# Mutating a nanobody against a BLUF domain protein

The surface this nanobody covers is largely helical, with adjoining strands and loops, and mixes hydrophobic and charged side chains. It belongs to a BLUF domain-containing protein from Rhodothermales.

Target sequence: MTDPVEILGHEPDPLHALAYLSTPTVPFSDDAVNDLLLASRTWNAMHAITGKLIVLEDDGEVVRFAQWIEGPRSELDACIRRIVADDRHASIDVRRRGPVEARRFPDWDMAFSHADAVSFEGQSGELTGTPR

Starting nanobody: QVQLQESGGGLVQPGGSLRLSCAASGSIFPYATMGWYRQDPGKGRELVALISKNGNLFYAGSVKGRFTISRDNAKNTVYLEMSSLKPEDTAVYYCNANVIISPVGSVDFWGQGTQVTVSS

Predicted structure:
């Protein structure tokens, strides 16, 4: 139930998305990736955020993260602030941000996959493509 | 007690430039993600740019390539360099300091705002 005062004081809270890449500042073991996923899924479920995380690897090492996150603009802004503040990654390269008509990953607090970092550069459509 | 003080707003022609400054008092600046937001009358606040304590950056798509956020940790000051200004950049600009205090919570500190008007 939305607080009437909050509704009166703000714009409608339209669906937005963010696609970005970032570079780990620390090594990410499988356990560290799993911990990141659990924390992301917990946060996202509490804030009506859905999305996908791709761990980009080169020769078995995590070298980049790629993320698509989507949700109400106000909640996405809160999520963005936590992403920016997280010192376990750097060089955040935003590829897309703005309103979207529908969620791309509506059933996933955070869908997850691995991909080869070199191959991914040629197939960035999953993160930067316009939702249909 | 944390206080944020903006300065540098004003009237400027389209295509012009301005530099906003936000000086922070108190001890929270080293722990804060600093940011700039803007608000048109009758609308919600729009996130413009962020800079984390470690230098991670974020820009709204509408200002990327035209605006630059930076911070001077020795002076507890954050800046917004605005160039190629457009009439749609007209707004009250607010400085924000955000400190994450738990896995699910944070605290915001806000300045009083500074007016930027882009008009011929």
């Amino acid at each position: 139930m939305t607080d009437p005062v909050e509704i009166l004081g703000h714009e409608p809270d339209p669906l937005h998305a963010l696609a970005y890449l970032s570079t780990p500042t620390v090594p990410f073991s499988d356990d560290a990736v799993n911990d990141l996923l659990l924390a992301s899924r917990t946060w996202n479920a509490m804030h009506a955020i859905t999305g996908k995380l791709i761990v980009l690897e080169d020769d078995g090492e995590v070298v980049r993260f790629a993320q698509w996150i989507e949700g109400p603009r106000s909640e996405l802004d809160a999520c963005i602030r936590r992403i920016v503040a997280d010192d376990r990654h750097a060089s955040i390269d935003v590829r897309r941000r703005g309103p979207v008509e529908a969620r791309r990953f509506p059933d996933w607090d955070m869908a997850f996959s691995h991909a080869d970092a070199v191959s991914f550069e040629g197939q960035s459509g999953e993160l930067t493509g316009t939702p249909r | 007690q944390v206080q944020l003080q903006e300065s540098g707003g004003g009237l400027v022609q389209p295509g012009g430039s301005l530099r906003l400054s936000c000086a922070a008092s108190g001890s929270i600046f080293p722990y804060a993600t600093m940011g700039w937001y803007r608000q048109d009358p009758g609308k919600g606040r729009e996130l413009v740019a962020l800079i984390s304590k470690n230098g991670n950056l974020f820009y709204a798509g509408s200002v990327k390539g035209r605006f630059t956020i930076s911070r001077d940790n020795a002076k507890n000051t954050v800046y917004l360099e605005m160039s190629s200004l457009k009439p749609e950049d007209t707004a009250v600009y607010y400085c924000n300091a955000n400190v994450i205090i738990s896995p699910v919570g944070s605290v915001d500190f806000w300045g009083q705002g500074t007016q930027v008007t882009v008009s011929s």

All structures and binding effects here come from prediction, not laboratory measurement. Numbering is sequential along each chain, rather than following an antibody scheme. Every mutation is in the nanobody, and each mutant is compared with the baseline, the best design so far.

## S52D and I100R

Q: How do S52D and I100R look for binding?

A: Poor: predicted binding deteriorates sharply. In the baseline, Ser52 in CDR2 rests against the target's Val84, and Ile100 in CDR3 against its Arg82. The mutant cannot be placed reliably. An acid beside valine or an arginine beside arginine could each be responsible.

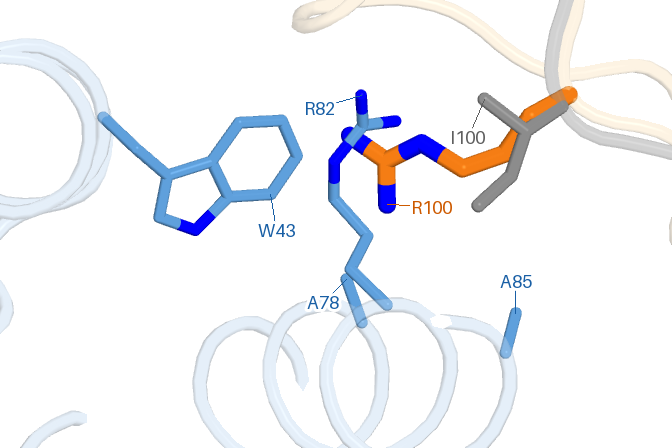
I100R laid onto the baseline pose near target Trp43, Arg82 and Ala85, with the old side chain gray, the new one orange and target residues blue. Each close-up shows one of several predicted models, with close polar atoms joined by dashes; the description keeps to bonds found in a majority of the models.

## S52Y and S102E

Q: Are S52Y and S102E good or bad news for binding?

A: Very bad news, the prediction says, with no dependable pose. Tyrosine may crowd the spot where Ser52 meets target Val84. Ser102 in CDR3 hydrogen-bonds to target Arg82 through the backbone, so a complementary charge need not help.

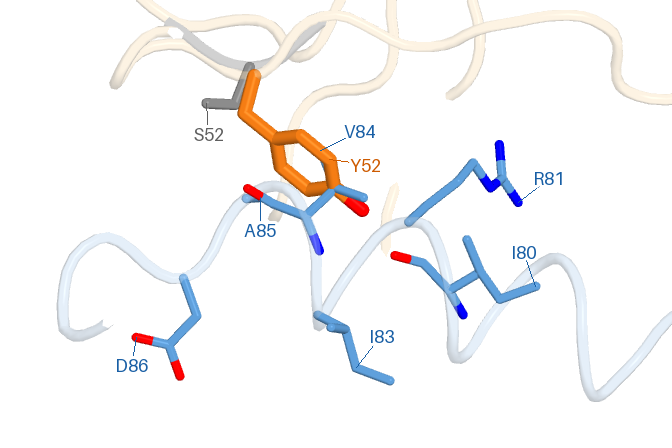
S52Y overlaid on the baseline pose near target Ile80, Arg81 and Val84.

## F58P and N98Y

Q: Could you say whether F58P with N98Y is favorable or unfavorable?

A: Strongly unfavorable in the model, which finds no convincing arrangement. Phe58 in CDR2 lies across the target's Ile80, Val94 and Arg97; proline removes that ring and constrains the backbone. Tyrosine adds bulk where Asn98 in CDR3 meets target Arg81.

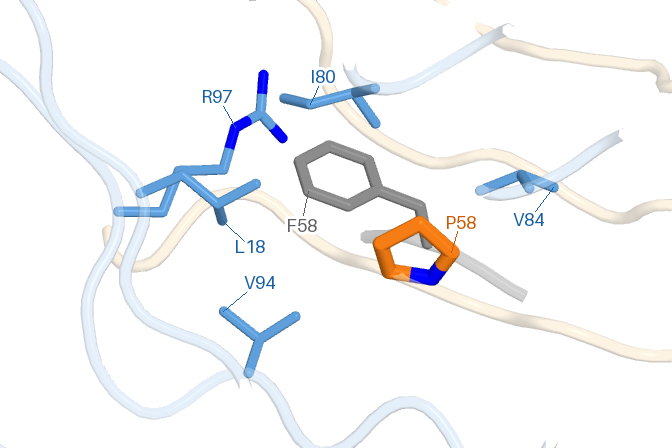
F58P with target Ile80, Val94 and Arg97.

## L50Q and S102R

Q: What's the binding verdict on L50Q and S102R?

A: Much weaker predicted binding, and an uncertain pose. Leu50 in CDR2 nestles against target Arg81 and Val84, a contact that polar glutamine may suit less well. S102R puts positive charge near target Arg82.

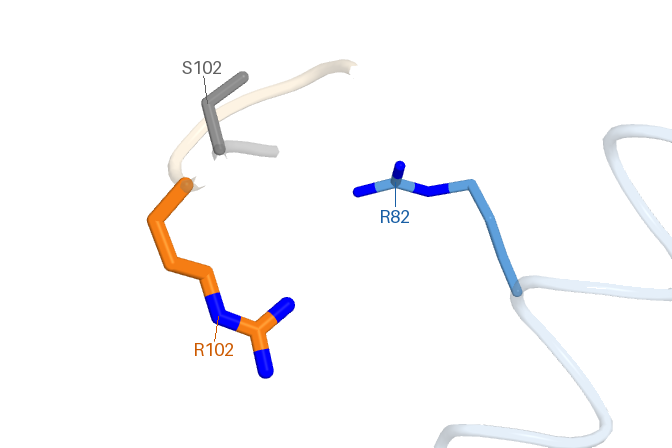
S102R overlaid on the baseline pose beside target Arg82.

## I28V and M34L

Q: Tighter or looser binding after I28V and M34L?

A: Much tighter, as computed, and this mutant becomes the baseline. Neither CDR1 position touches the target consistently, before or after, so contacts do not explain the gain. These conservative hydrophobic swaps might adjust the nanobody's own packing.

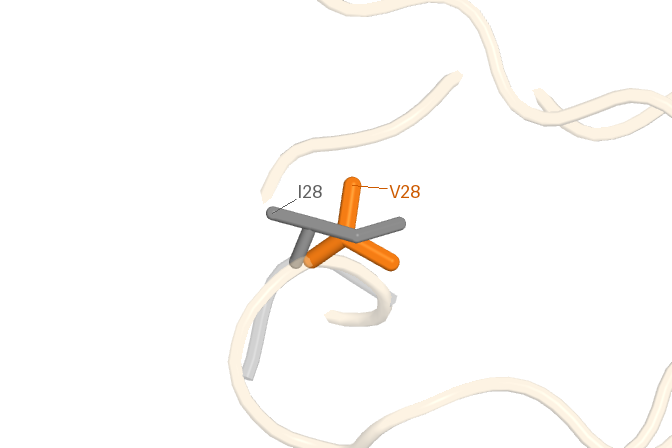
I28V, with no target residue close enough to draw.

## S52K and N54H

Q: Verdict on S52K and N54H?

A: Predicted to be highly detrimental, leaving the placement in doubt. Lysine is long and charged for Ser52's spot beside target Val84. In CDR2, Asn54 hydrogen-bonds to the target's Asp87, and a histidine ring may fit poorly there.

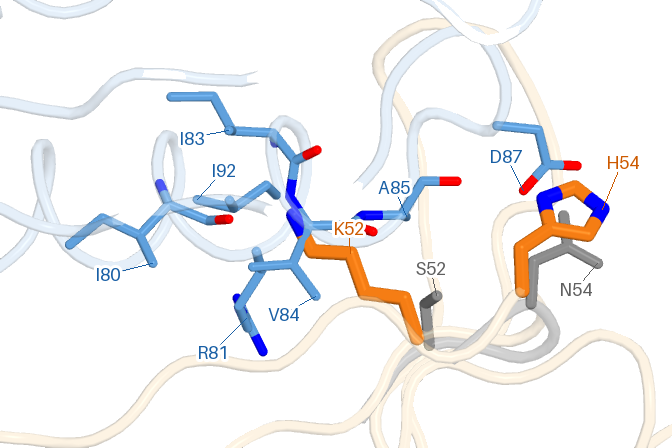
S52K and N54H overlaid on the baseline pose near target Val84, Ala85 and Asp87.

## S52D and K53R

Q: How does binding look with S52D and K53R?

A: Poor: the model expects a steep decline and settles on no pose. Lys53 in CDR2 forms a salt bridge with target Asp87, and arginine preserves the charge. That casts more suspicion on the acid at position 52, beside target Val84, though neither is tested alone.

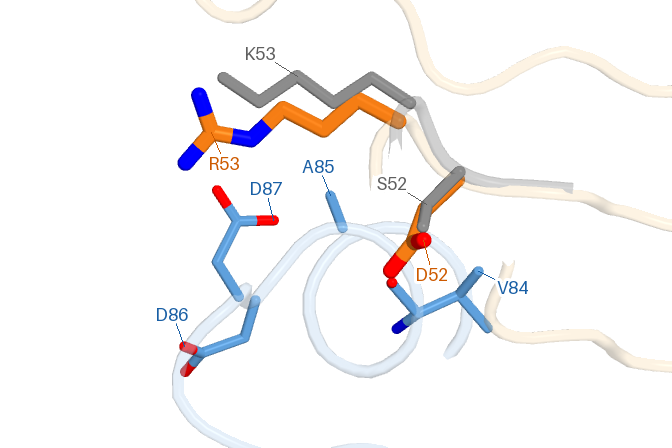
S52D and K53R overlaid on the baseline pose near target Val84, Asp86 and Asp87.

## I100L and D108F

Q: May I ask what news I100L and D108F bring for binding?

A: Bad news: a large predicted loss, without a trustworthy pose. Leucine only reshapes the side chain that meets target Arg82. Phenylalanine cannot supply the salt bridge between CDR3's Asp108 and target Arg81, which seems the likelier cost.

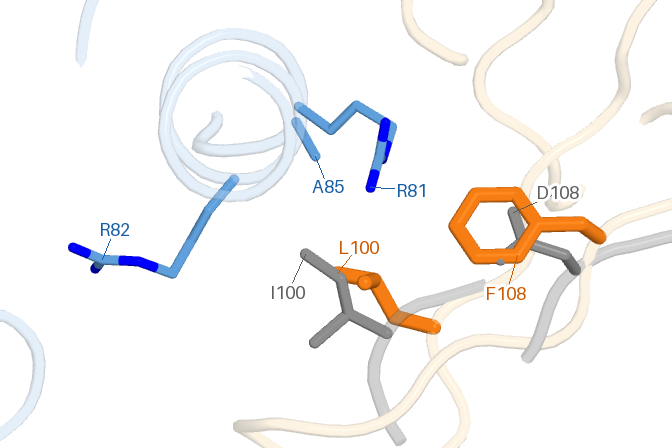
I100L and D108F with target Arg81, Arg82 and Ala85.

## S52N and P103V

Q: Would S52N with P103V be a favorable or unfavorable change?

A: Very unfavorable by prediction, and the binding position is unresolved. Asparagine modestly enlarges the residue facing target Val84. Pro103 makes a backbone hydrogen bond with target Arg82, and valine may loosen the CDR3 shape that presents it.

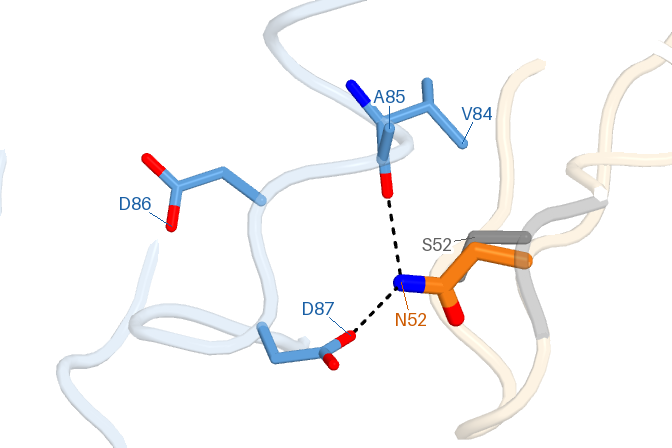
S52N with target Val84, Asp86 and Asp87.

## N56T and L57V

Q: What's the verdict for binding with N56T and L57V?

A: Far weaker in the model, with no secure placement. Asn56 in CDR2 hydrogen-bonds to the backbone of target Val84, Asp86 and His89, and leans against Val84 and Ile92. Threonine's shorter, branched side chain probably cannot reproduce that network. Neighboring Leu57 only grazes the target.

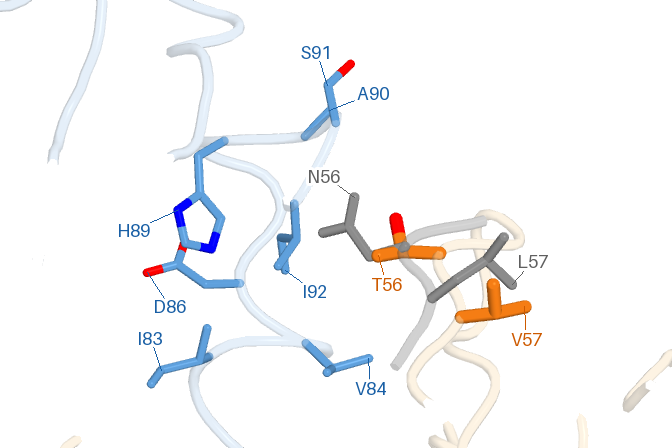
N56T and L57V with target Val84, Asp86, His89 and Ile92.

## N56T and F58W

Q: Is binding tighter or looser after N56T and F58W?

A: Predicted to be far looser, with no clear pose. The Asn56 amide is gone again, and tryptophan may be too broad for Phe58's place against target Ile80, Val94 and Arg97. Since N56T also fares badly with another partner, tryptophan's own effect is unknown.

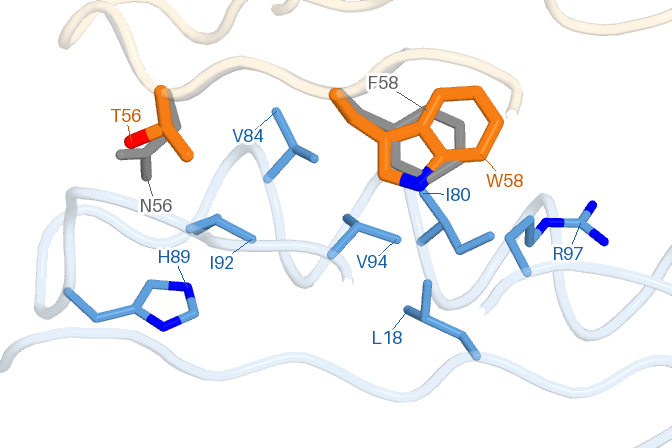
N56T and F58W overlaid on the baseline pose near target Ile80, Val84, His89 and Val94.

## S52E and S102T

Q: And the verdict on S52E and S102T?

A: Severely detrimental, as modelled, and no arrangement is reliable. Threonine is a mild change that could in principle keep Ser102's backbone bond to target Arg82. Glutamate, larger than serine and charged beside target Val84, is the stronger suspect.

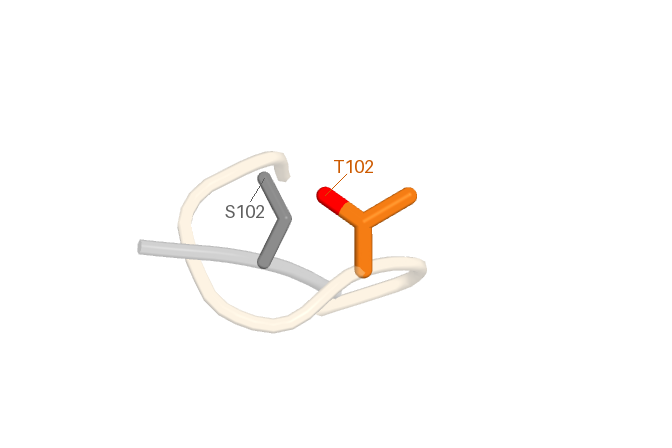
S102T overlaid on the baseline pose, with no target residue close enough to draw.

## N56M and L57V

Q: What is the binding outlook for N56M and L57V?

A: Poor: computed binding falls a long way. This time there is a pose to inspect. Met56 touches target His89 and Ile92 but loses asparagine's hydrogen bonds, and Val57 makes no lasting contact.

Elsewhere, the nanobody's Leu50 gains contact with target Ile80 and its Phe58 with Val84, while its Lys64 loses a hydrogen bond to the Val94 backbone. Extra hydrophobic contact apparently cannot replace the polar network.

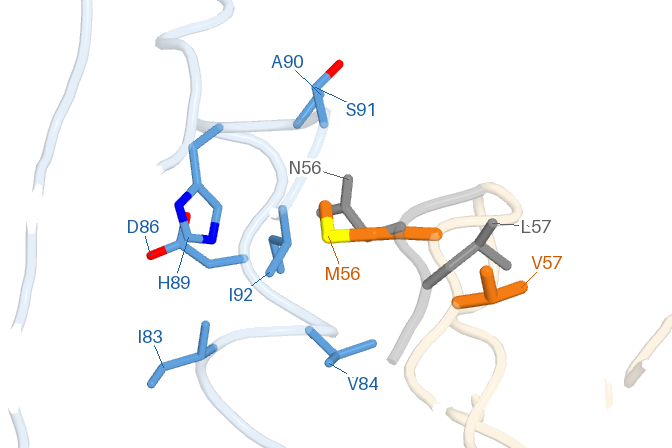
N56M and L57V with target Val84, Asp86, His89 and Ile92.

## K53H and N56S

Q: Do K53H and N56S bring good or bad news for binding?

A: Very bad news in the prediction, which leaves the pose unsettled. Mostly neutral histidine is unlikely to sustain Lys53's salt bridge with target Asp87. Serine is probably too short to span the target backbone groups that Asn56 reaches.

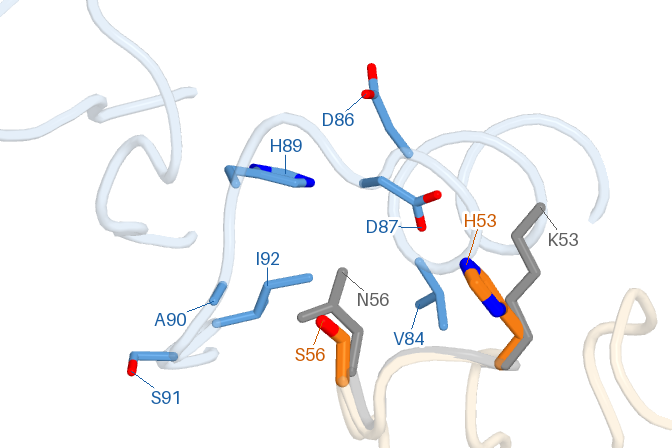
K53H and N56S overlaid on the baseline pose near target Val84, Asp87 and His89.

## L50N and D108W

Q: Could you say which way L50N and D108W move binding?

A: Unfavorably, by a wide predicted margin, and without a credible pose. Asparagine puts a polar group where Leu50 meets target Arg81 and Val84. Tryptophan, like phenylalanine earlier, removes the charge that pairs Asp108 with target Arg81.

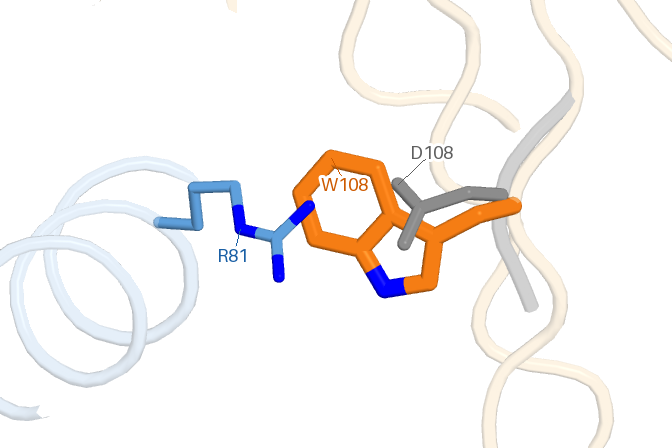
D108W overlaid on the baseline pose beside target Arg81.

## N98D and G105D

Q: What's the binding verdict on N98D and G105D?

A: Favorable: predicted binding is stronger, and this mutant becomes the baseline. In CDR3, Asp98 keeps asparagine's shape and its contact with target Arg81 while adding a salt bridge. Gly105 only brushes target Arg82, whereas Asp105 makes a backbone hydrogen bond with it.

The nanobody's framework Tyr37 also gains a hydrogen bond to target Arg81, and its Leu47 and Leu50 meet target Ile80, although Lys64 loses its bond to the target's Val94 backbone. Better charge matching is a plausible cause, but neither mutation is isolated.

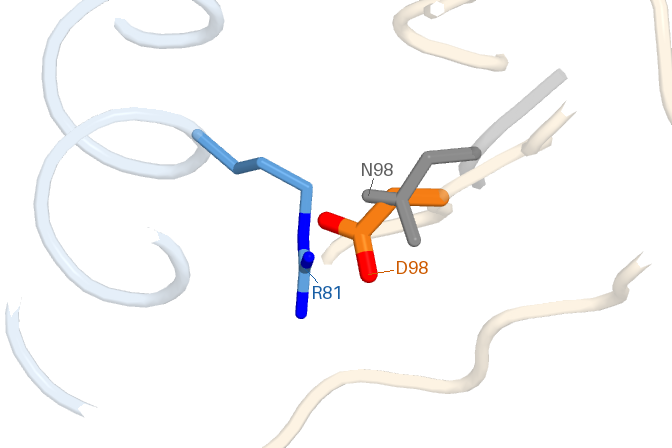
N98D beside target Arg81.

## S52W and N96S

Q: Tighter or looser with S52W and N96S?

A: Much looser, the model suggests, and it cannot place the nanobody with any certainty. Asn96 in CDR3 only skims target Arg81. Tryptophan at position 52 seems the likelier problem, since every mutant that enlarges this serine beside target Val84 fares badly.

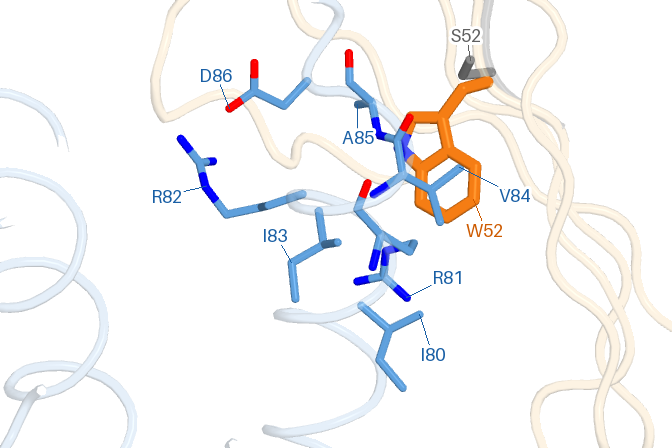
S52W overlaid on the baseline pose near target Ile80, Arg81 and Val84.

## N54G and S106D

Q: Verdict on N54G and S106D?

A: Beneficial by prediction, so both are kept. In this baseline Asn54 simply rests against target Asp87; Gly54 makes a backbone hydrogen bond with it, perhaps helped by glycine's flexibility. In CDR3, Ser106 has only a faint contact with target Arg82, whereas Asp106 forms a salt bridge with Arg81. The nanobody's Asn96 also gains a hydrogen bond to that arginine. Either mutation, or both, may account for the gain.

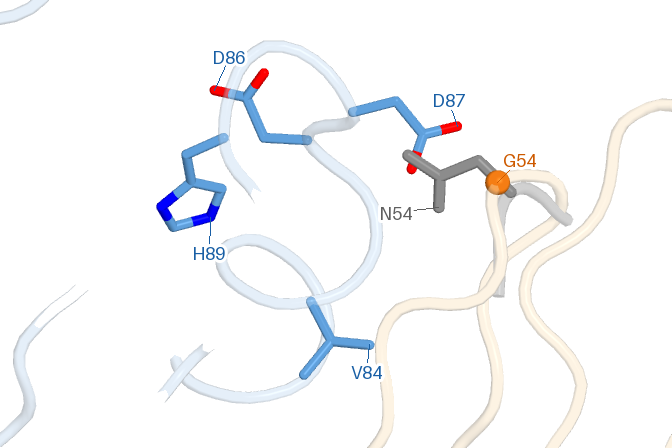
N54G with target Val84, Asp86, Asp87 and His89.

## The resulting design

The best design carries I28V, M34L, N54G, N98D, G105D and S106D. It is predicted to bind far better than the starting nanobody, with a confidently modelled interface.

Final nanobody: QVQLQESGGGLVQPGGSLRLSCAASGSVFPYATLGWYRQDPGKGRELVALISKGGNLFYAGSVKGRFTISRDNAKNTVYLEMSSLKPEDTAVYYCNADVIISPVDDVDFWGQGTQVTVSS

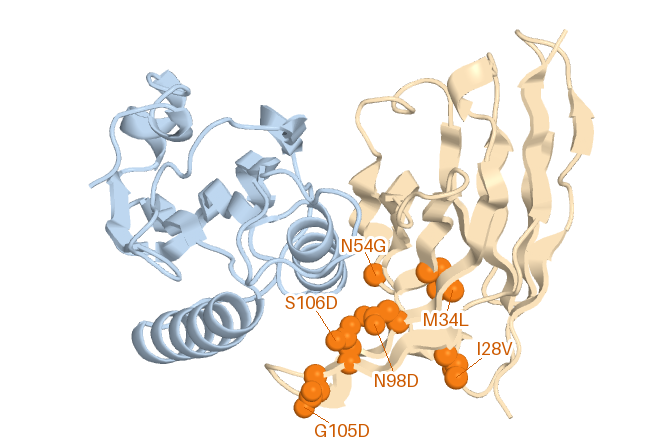
The final complex, with the target pale blue, the nanobody pale orange and side chains that differ from the start as orange spheres.

## What this target wants

The predictions favor acidic and hydrogen-bonding groups around the target's Arg81. The nanobody's Asp98, Asp106 and Asp108 supply salt bridges, supported by hydrogen bonds from Tyr37 and Asn96. Target Arg82 is met by Ile100 and by backbone bonds from Ser102 and Pro103, while the nanobody's Val104 covers target Thr42 and Met46.

The target's Ile80, Val84 and Val94 suit hydrophobic partners, here Leu47, Leu50 and Phe58. Its loop around Asp87 suits compact residues: Ser52 and Gly54 hydrogen-bond to that aspartate, and Asn56 to the nearby target backbone. The predictions also favor Val28 with Leu34 in CDR1, for reasons the contacts do not reveal.

The modelled results argue against enlarging Ser52, replacing Asn56, making position 50 polar or trading Asp108 for an aromatic residue. Because every mutation comes with a partner, these cautions rest on recurring patterns rather than isolated effects.